# Building a nanobody against a ribonuclease P protein, one edit at a time

The target is the ribonuclease P protein component from Candidatus Legionella polyplacis.

Target sequence: MYFFGKSRRIFKTKDFELVFRNSERMVVFCFILLFWKNLLGDTSRLGIVLSKRIIKKSCNRNNIKRLIKETFRLITFINNLDIVILVNAKIVGLSNQCVIYILNDVWKKIQKINI

Starting nanobody, numbered sequentially along the chain: EVQLVESGGGLVEAGGSLRLSCVASGLTFSDYNMAWFRQVPGQEREFVSHIYSIESFPYYADSVKGRFTISRDNAKNAMYLQMNELKPDDTAVYYCAAVDDRNYDVENPSEVDFWGQGTQVTVSS

Backbone model:
Amino acid sequence: MYFFGKSRRIFKTKDFELVFRNSERMVVFCFILLFWKNLLGDTSRLGIVLSKRIIKKSCNRNNIKRLIKETFRLITFINNLDIVILVNAKIVGLSNQCVIYILNDVWKKIQKINI
Amino acid sequence: EVQLVESGGGLVEAGGSLRLSCVASGLTFSDYNMAWFRQVPGQEREFVSHIYSIESFPYYADSVKGRFTISRDNAKNAMYLQMNELKPDDTAVYYCAAVDDRNYDVENPSEVDFWGQGTQVTVSS
């Protein structure tokens, strides 16, 4: 069973900072992935960084966040990771289909990581 | 005109400390991710550390983790690098770099929007 509750989210500032400080990094087109081993939990967690300077309208930001969450919740990881996904300005003008394609490639690469 | 001016470089013995500063003008400092790079003659510029505009989140190259501390002060348009436990391998010209905060690929020198002129750090054994 795959779901996306609070236990699967990073939302506290200090948890974000730990990932930013300690992470390994991967760049996949419009996404920068920061990931670090989750020593305290029993599942991988996701934090999303998407600035309103990149996408001004909140409905459009929420659409992108939804695509990220929907594709993430379906993934089984080899190791429990804390993952922060940073959304670059290169996302502007991409269709939902293109974004989903890139995200599936992102998760395929990250789910195989053994750190 | 955008200017990034580094200071605080110099000669120090191994194990010593230096504090680098970068003062920016001609830009809205809070809209930039800031970084330090370093370069030894004949080599490419090497990423050292960056600090995102978002929450001033820092990040460090493995070679400097635990020894260097990056910080920023948006009110002073300044970024700092506290360098402790310096080694001869840290000898280089250190450059301040600014990347628009809509670009999170701050470790890639080709993504840098503005460079400083550099400050020499020399660590003697």

The structures and binding effects described here all come from computer prediction; none has been measured in a laboratory.

## Round 1: Asp100→Lys

The first edit replaces Asp100, in the binder's CDR3, with lysine. It is predicted to be strongly deleterious, so the starting design remains the baseline. There, Asp100 forms a salt bridge with the target's Arg53, which lies in a loop. With Lys100, the model no longer places the complex with confidence, so there are no new contacts to compare. A likely reason is charge: lysine puts a positive group where a negative one had been facing an arginine.

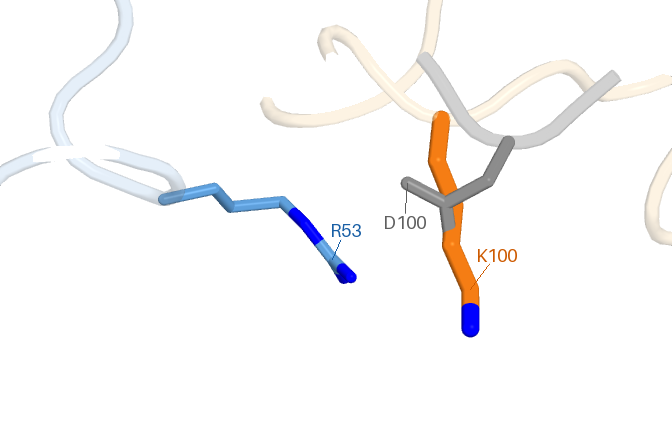
Asp100→Lys in close-up, with the old side chain in gray, the new one in orange and the target's Arg53 in blue. In every panel, a dashed line is a polar contact in that particular model; the text follows the consensus of the predictions, so the two can differ.

## Round 2: Glu107→Trp

This edit, also in CDR3, exchanges Glu107 for tryptophan. It is computed to be favorable, and Trp107 joins the baseline. Glu107 had a salt bridge with the target's Arg25, on a strand. Trp107 gives up that charge pairing but still lies against Arg25, and it also covers the target's Ile32 and Leu34. Some contacts disappear elsewhere: the binder's Tyr52 loses its hydrogen bond to Arg25, and its Tyr104 no longer touches Ile32. The gain may reflect the broad aromatic surface of tryptophan, which suits the hydrophobic side chains beside Arg25.

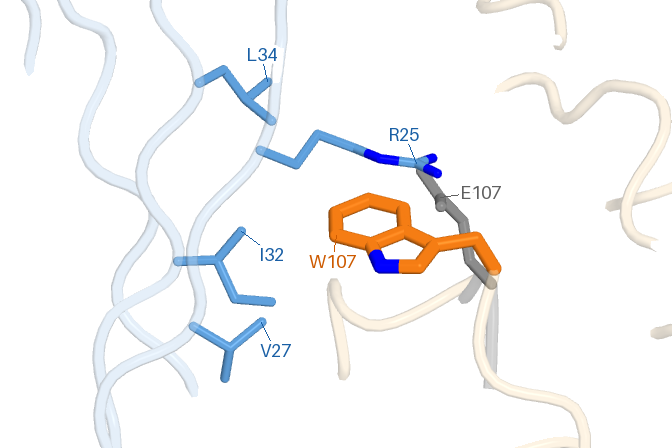
Glu107→Trp beside the target's Arg25, Val27, Ile32 and Leu34.

## Round 3: Phe57→Ile

Here Phe57, in CDR2, becomes isoleucine. The edit is predicted to impair binding, and the baseline keeps Phe57. That phenylalanine rests against the target's Thr13, Phe16, Glu17 and Phe20. Ile57 holds on to Phe20 alone, and the neighboring Glu55 of the binder loses its contact with Thr13. Isoleucine is smaller and has no ring, which probably explains why it covers less of this surface.

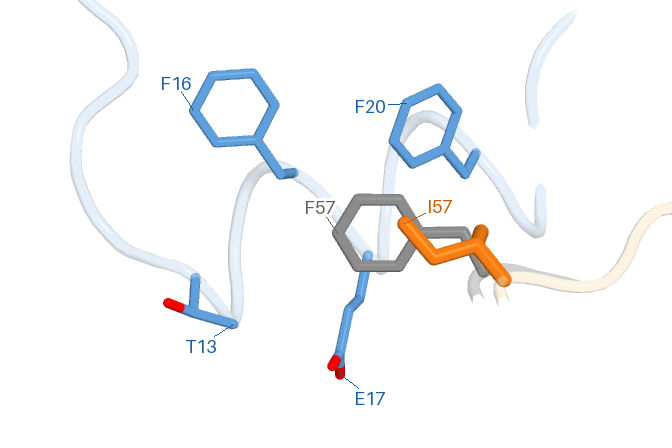
Phe57→Ile near the target's Thr13, Phe16, Glu17 and Phe20.

## Round 4: Phe57→Arg, Asp100→Gln and Arg102→Lys

Three edits arrive together, one in CDR2 and two in CDR3. The combination is a far poorer predicted binder, and none of it is kept. In the baseline, Phe57 covers the target's Thr13, Phe16, Glu17 and Phe20, while Asp100 now only grazes Arg53. Arg102 lies against the target's Arg53 and Ile54 despite the like charge of Arg53, and its backbone hydrogen-bonds with that of Ala89. The edited complex has no reliable predicted placement, so the new contacts are unknown. Placing a charged arginine where a phenylalanine met other aromatic rings may contribute, but the round cannot separate the three effects.

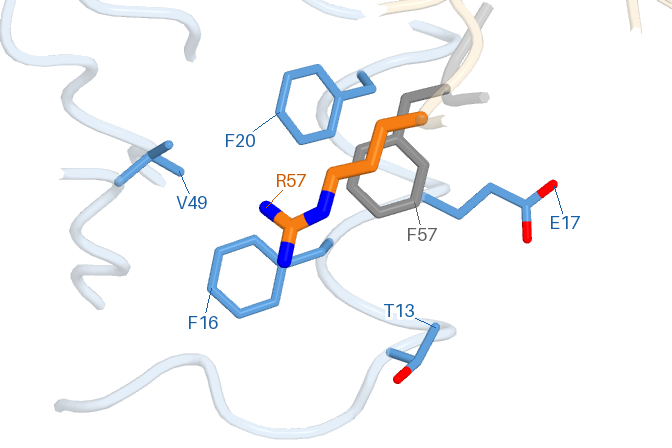
Phe57→Arg, one of this round's edits, with the target's Thr13, Phe16, Glu17, Phe20 and Val49.

## Round 5: Pro58→Thr

Next to Phe57 in CDR2, Pro58 is changed to threonine. Predicted affinity is higher, and Thr58 enters the baseline. The contacts at the position itself hardly account for this: proline only skims the target's Glu17, Phe20 and Arg21, and threonine only skims Phe20 and Arg21. The visible gains lie elsewhere in the binder, where Asn103 hydrogen-bonds to the target's Asn88, Asp105 rests on Ile32, and Glu111 forms a salt bridge with Lys90. How a change at position 58 would bring these about is not clear from the contacts.

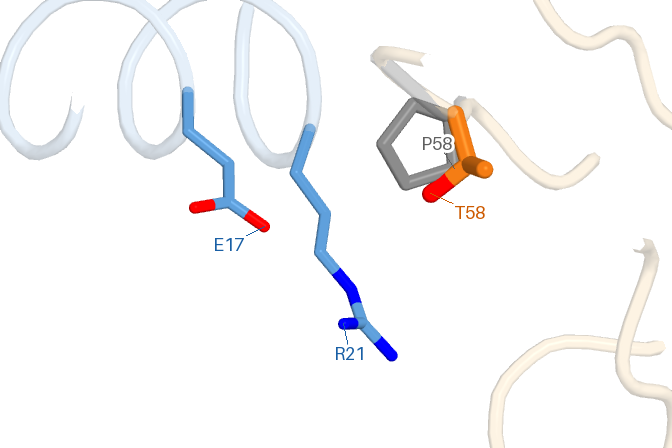
Pro58→Thr, shown with the target's Glu17 and Arg21.

## Round 6: Tyr104→Leu

In CDR3, Tyr104 gives way to leucine. This is predicted to be strongly deleterious, and Tyr104 stays in the baseline. The tyrosine lies against the target's Val49, Leu86, Val87 and Asn88, and its backbone hydrogen-bonds to Asn88. Leu104 keeps that backbone bond and touches Leu86 and Asn88, but loses Val49 and Val87. The binder's Asp31 and Asp101 gain contacts with Arg53, while Glu55 and Phe57 lose Thr13 and Asn103 loses its hydrogen bond to Asn88. The smaller side chain probably leaves part of the hydrophobic strand surface uncovered.

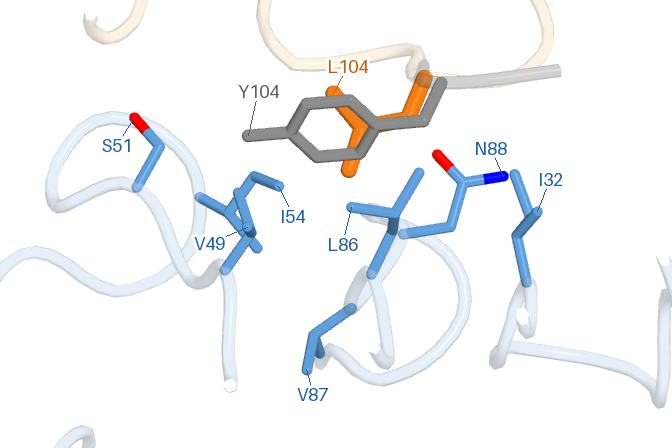
Tyr104→Leu, made alone, among the target's Ile32, Val49, Ser51, Ile54, Leu86, Val87 and Asn88.

## Round 7: Asp31→Tyr, Phe57→Ile and Tyr104→Leu

This round combines an edit in CDR1 with two seen before, Phe57→Ile and Tyr104→Leu. Together they are computed to be highly favorable, and all three join the baseline.

Tyr31 lies against the target's Arg53, as Asp31 did. Ile57 touches Phe20 and now Val49. Leu104 settles differently than it did alone, meeting the target's Ile32, Ile54 and Asn88 instead of the Val49, Leu86 and Val87 that Tyr104 covered. Around them, the binder's Tyr52 moves from Phe20 to Leu86, its Ile54 reaches Ser51, and the Thr58 side chain hydrogen-bonds to the backbone of Phe20. Hydrogen bonds from Arg102 to Ala89 and from Asn103 to Asn88 are lost.

The smaller side chains at 57 and 104 may let the loops settle into a different fit. Since both edits were unfavorable alone on earlier baselines, and Asp31→Tyr has not been tried by itself, the benefit belongs to the combination.

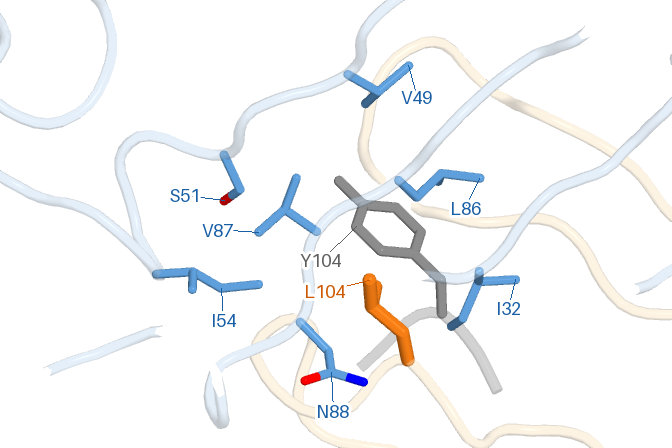
Tyr104→Leu as part of the triple edit, with the target's Ile32, Val49, Ser51, Ile54, Leu86, Val87 and Asn88.

## Round 8: Leu104→Phe

Leu104 is now replaced by phenylalanine. The edit makes a far poorer predicted binder, and the baseline keeps leucine. Phe104 still touches the target's Ile32 and Asn88, adds Leu86 and Val87, and gains a backbone hydrogen bond to Asn88, yet it loses the target's Ile54. Elsewhere, Thr58 drops its hydrogen bond to the backbone of Phe20, and the binder's Asp62 comes near the like-charged Glu24. More local contact does not mean a better prediction here; the larger ring may disturb the surrounding fit.

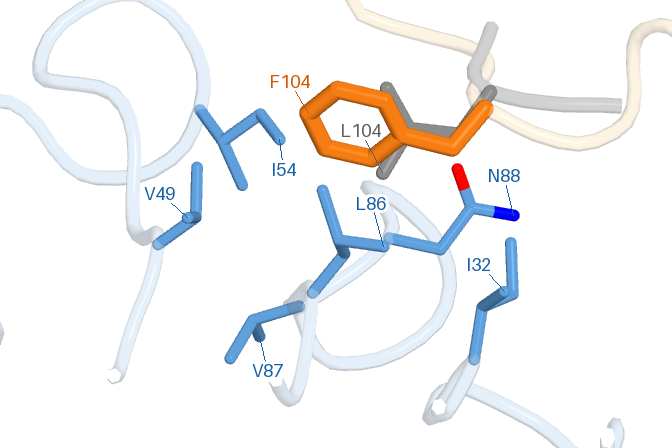
Leu104→Phe near the target's Ile32, Val49, Ile54, Leu86, Val87 and Asn88.

## Round 9: Tyr31→Phe

In CDR1, Tyr31 becomes phenylalanine, which removes only a hydroxyl group. The change is predicted to be neutral, and Tyr31 is retained. Both side chains lie against the target's Arg53. The hydroxyl therefore seems to matter little, with the aromatic ring probably supplying most of what this position offers.

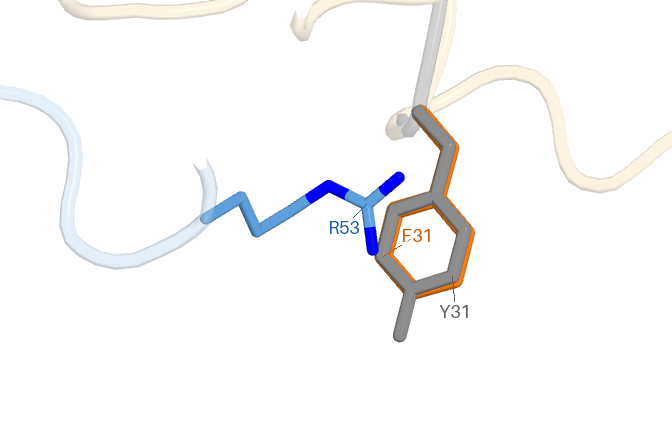
Tyr31→Phe against the target's Arg53.

## Round 10: Ile57→Trp

At position 57 in CDR2, isoleucine is exchanged for tryptophan. Predicted affinity is much lower, so Ile57 stays. Trp57 keeps the target's Phe20 and Val49 and adds Phe16. Other binder residues gain as well: Tyr52 touches Phe20, while the side chains of Tyr59 and Lys65 hydrogen-bond to the backbones of Ser23 and Arg21. Against this, the binder's Ile54 loses Val49 and Ser51, and Thr58 loses its hydrogen bond to the backbone of Phe20. Tryptophan's bulk may push these neighbors out of place.

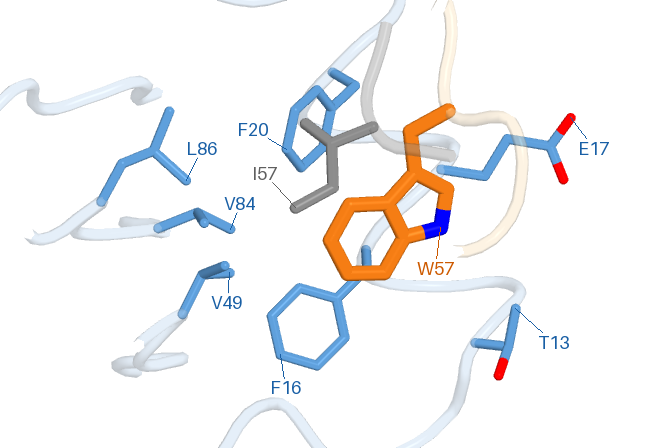
Ile57→Trp with the target's Thr13, Phe16, Glu17, Phe20, Val49, Val84 and Leu86.

## Round 11: Leu104→His

Position 104 is edited again, from leucine to histidine. This is computed to be strongly unfavorable, and the baseline does not change. His104 touches the target's Ile32, Leu86 and Asn88, its side chain hydrogen-bonds to the backbone of Val87, and its own backbone bonds to Asn88. It loses the target's Ile54, while the binder's Ile54 and Ile57 lose Ser51 and Val49. A polar ring is probably a poor match for a surface this rich in hydrophobic side chains, even with added hydrogen bonds.

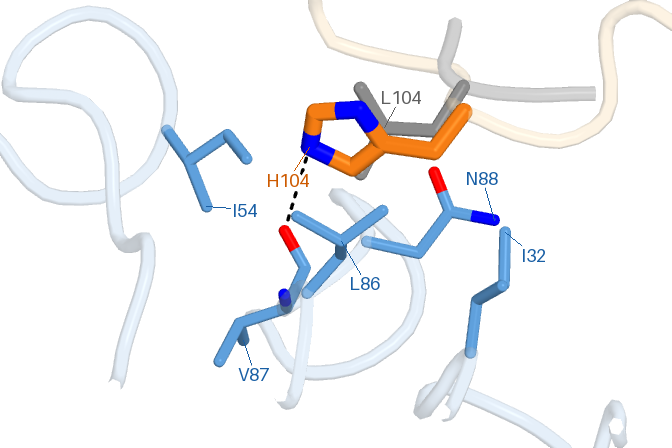
Leu104→His beside the target's Ile32, Ile54, Leu86, Val87 and Asn88.

## Round 12: Tyr59→Glu

Tyr59, in CDR2, is replaced by glutamate. The edit is predicted to impair binding severely, and Tyr59 is kept. In the baseline this tyrosine spreads over the target's Glu24, Arg25 and Leu34, all on strands. With Glu59 the model offers no dependable arrangement of the two proteins. Glutamate lacks the ring that covers this mixed patch, which is a plausible reason for the loss.

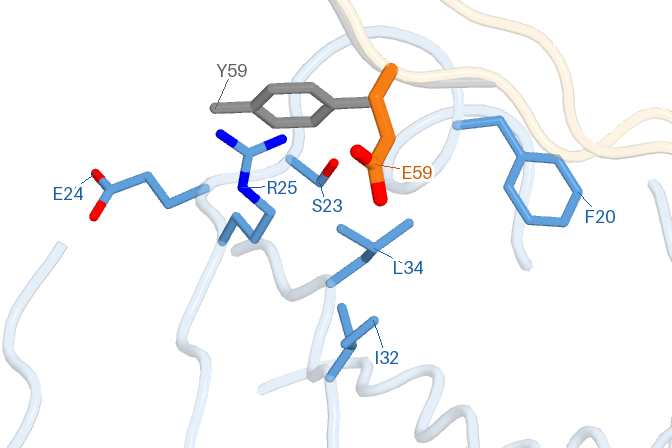
Tyr59→Glu, laid onto the earlier design's pose, with the target's Phe20, Ser23, Glu24, Arg25, Ile32 and Leu34.

## Round 13: Tyr31→Asp, Tyr52→Leu and Leu104→Tyr

Two of these edits, at 31 and 104, restore the starting residues; the third changes Tyr52 in CDR2. As a set they are predicted to be strongly deleterious, and none is carried forward. In the baseline, Tyr31 lies on the target's Arg53, Tyr52 on Leu86, and Leu104 on Ile32, Ile54 and Asn88. The edited complex is not placed confidently, so those contacts cannot be followed. The ring returning at 104 may contribute, since phenylalanine and histidine were also unfavorable there, but the individual shares remain unknown.

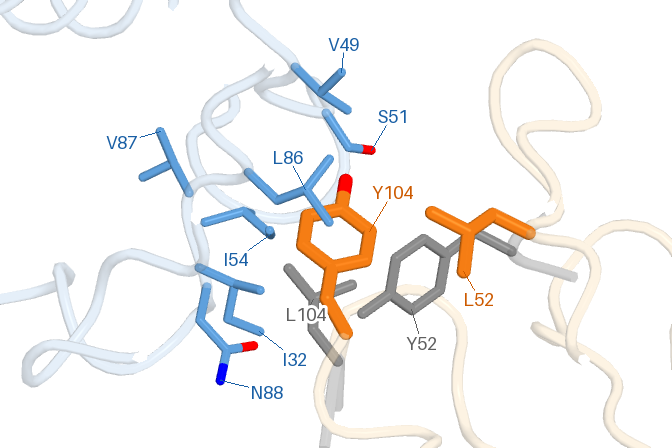
Leu104→Tyr and Tyr52→Leu near the target's Ile32, Val49, Ser51, Ile54, Leu86, Val87 and Asn88.

## Round 14: Tyr52→Asn, Thr58→Val and Asp101→Asn

This round edits two CDR2 positions and one in CDR3. The result is a much poorer predicted binder, and the baseline stands. Before the edits, Tyr52 covers the target's Leu86, the Thr58 side chain hydrogen-bonds to the backbone of Phe20, and Asp101 holds Arg53 through a salt bridge. Afterward, no trustworthy pose emerges. Asparagine is close to aspartate in size but carries no charge, so a lost salt bridge may be part of the problem; the round does not isolate it.

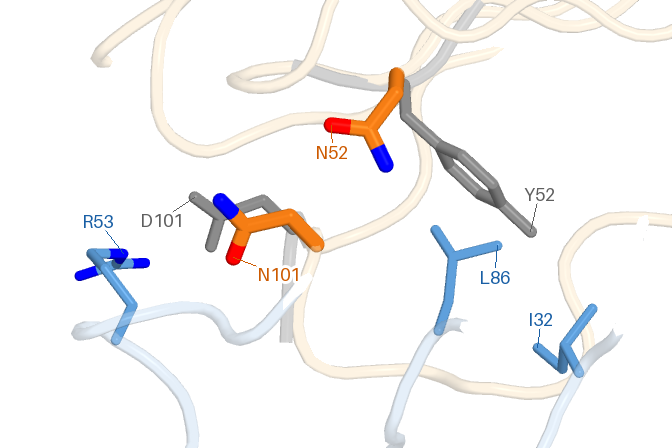
Asp101→Asn and Tyr52→Asn, laid onto the earlier design's pose, with the target's Ile32, Arg53 and Leu86.

## Round 15: Leu104→Ile

Leucine at 104 is swapped for isoleucine, its isomer. The edit is predicted to be deleterious, though less severely than phenylalanine or histidine, and Leu104 remains. Ile104 touches the target's Ile32, Leu86, Val87 and Asn88 but loses Ile54, while the binder's Asp105 gains a hydrogen bond to Asn88. As the two side chains are similarly hydrophobic, the difference probably lies in shape.

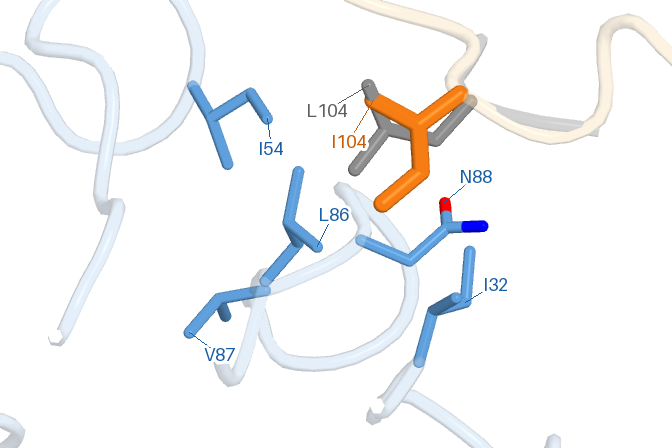
Leu104→Ile with the target's Ile32, Ile54, Leu86, Val87 and Asn88.

## Round 16: Asp101→Gly

Asp101, in CDR3, is cut back to glycine. Predicted affinity is far lower, and Asp101 stays in the baseline. The aspartate both lies against the target's Arg53 and forms a salt bridge with it. Glycine has no side chain to do either, which is the likely cause, although the model gives no confident pose to confirm it.

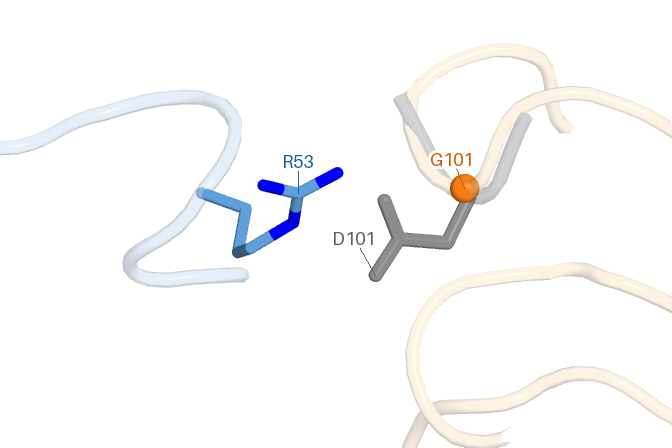
Asp101→Gly, laid onto the earlier design's pose, beside the target's Arg53.

## The final design

The overall best is the design from round 7, carrying Asp31→Tyr, Phe57→Ile, Pro58→Thr, Tyr104→Leu and Glu107→Trp. It is a far better predicted binder than the starting nanobody.

Final sequence: EVQLVESGGGLVEAGGSLRLSCVASGLTFSYYNMAWFRQVPGQEREFVSHIYSIESITYYADSVKGRFTISRDNAKNAMYLQMNELKPDDTAVYYCAAVDDRNLDVWNPSEVDFWGQGTQVTVSS

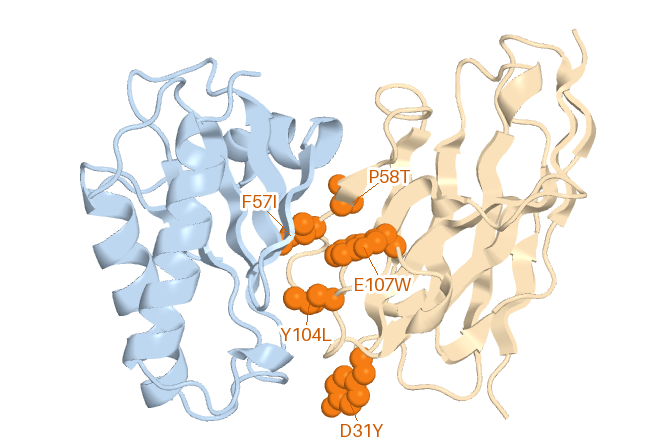
The whole final complex, with the target in pale blue, the binder in pale orange and the side chains that differ from the start as orange spheres.

## What this target wants from a binder

The predictions favor negative charge facing the target's Arg53. Asp101 has the clearest support, since glycine alone was strongly unfavorable; at Asp100, lysine was too. An aromatic residue at 31 also suits Arg53, with tyrosine and phenylalanine about equal.

Along the strands, the predictions favor broad aromatic side chains: Trp107 over Arg25 and its hydrophobic neighbors, and Tyr59 over Glu24, Arg25 and Leu34, where glutamate is best avoided.

Positions 57 and 104 depend on context. Isoleucine and leucine were favorable there only together, alongside Tyr31. With that set in place, tryptophan at 57 and phenylalanine, histidine or isoleucine at 104 were all unfavorable, so bulk, polarity and even a change of branching are risks.

Threonine at 58 is favored over proline for reasons the contacts leave open. Tyr52 and Arg102 were edited only in combinations, so their own importance remains unsettled.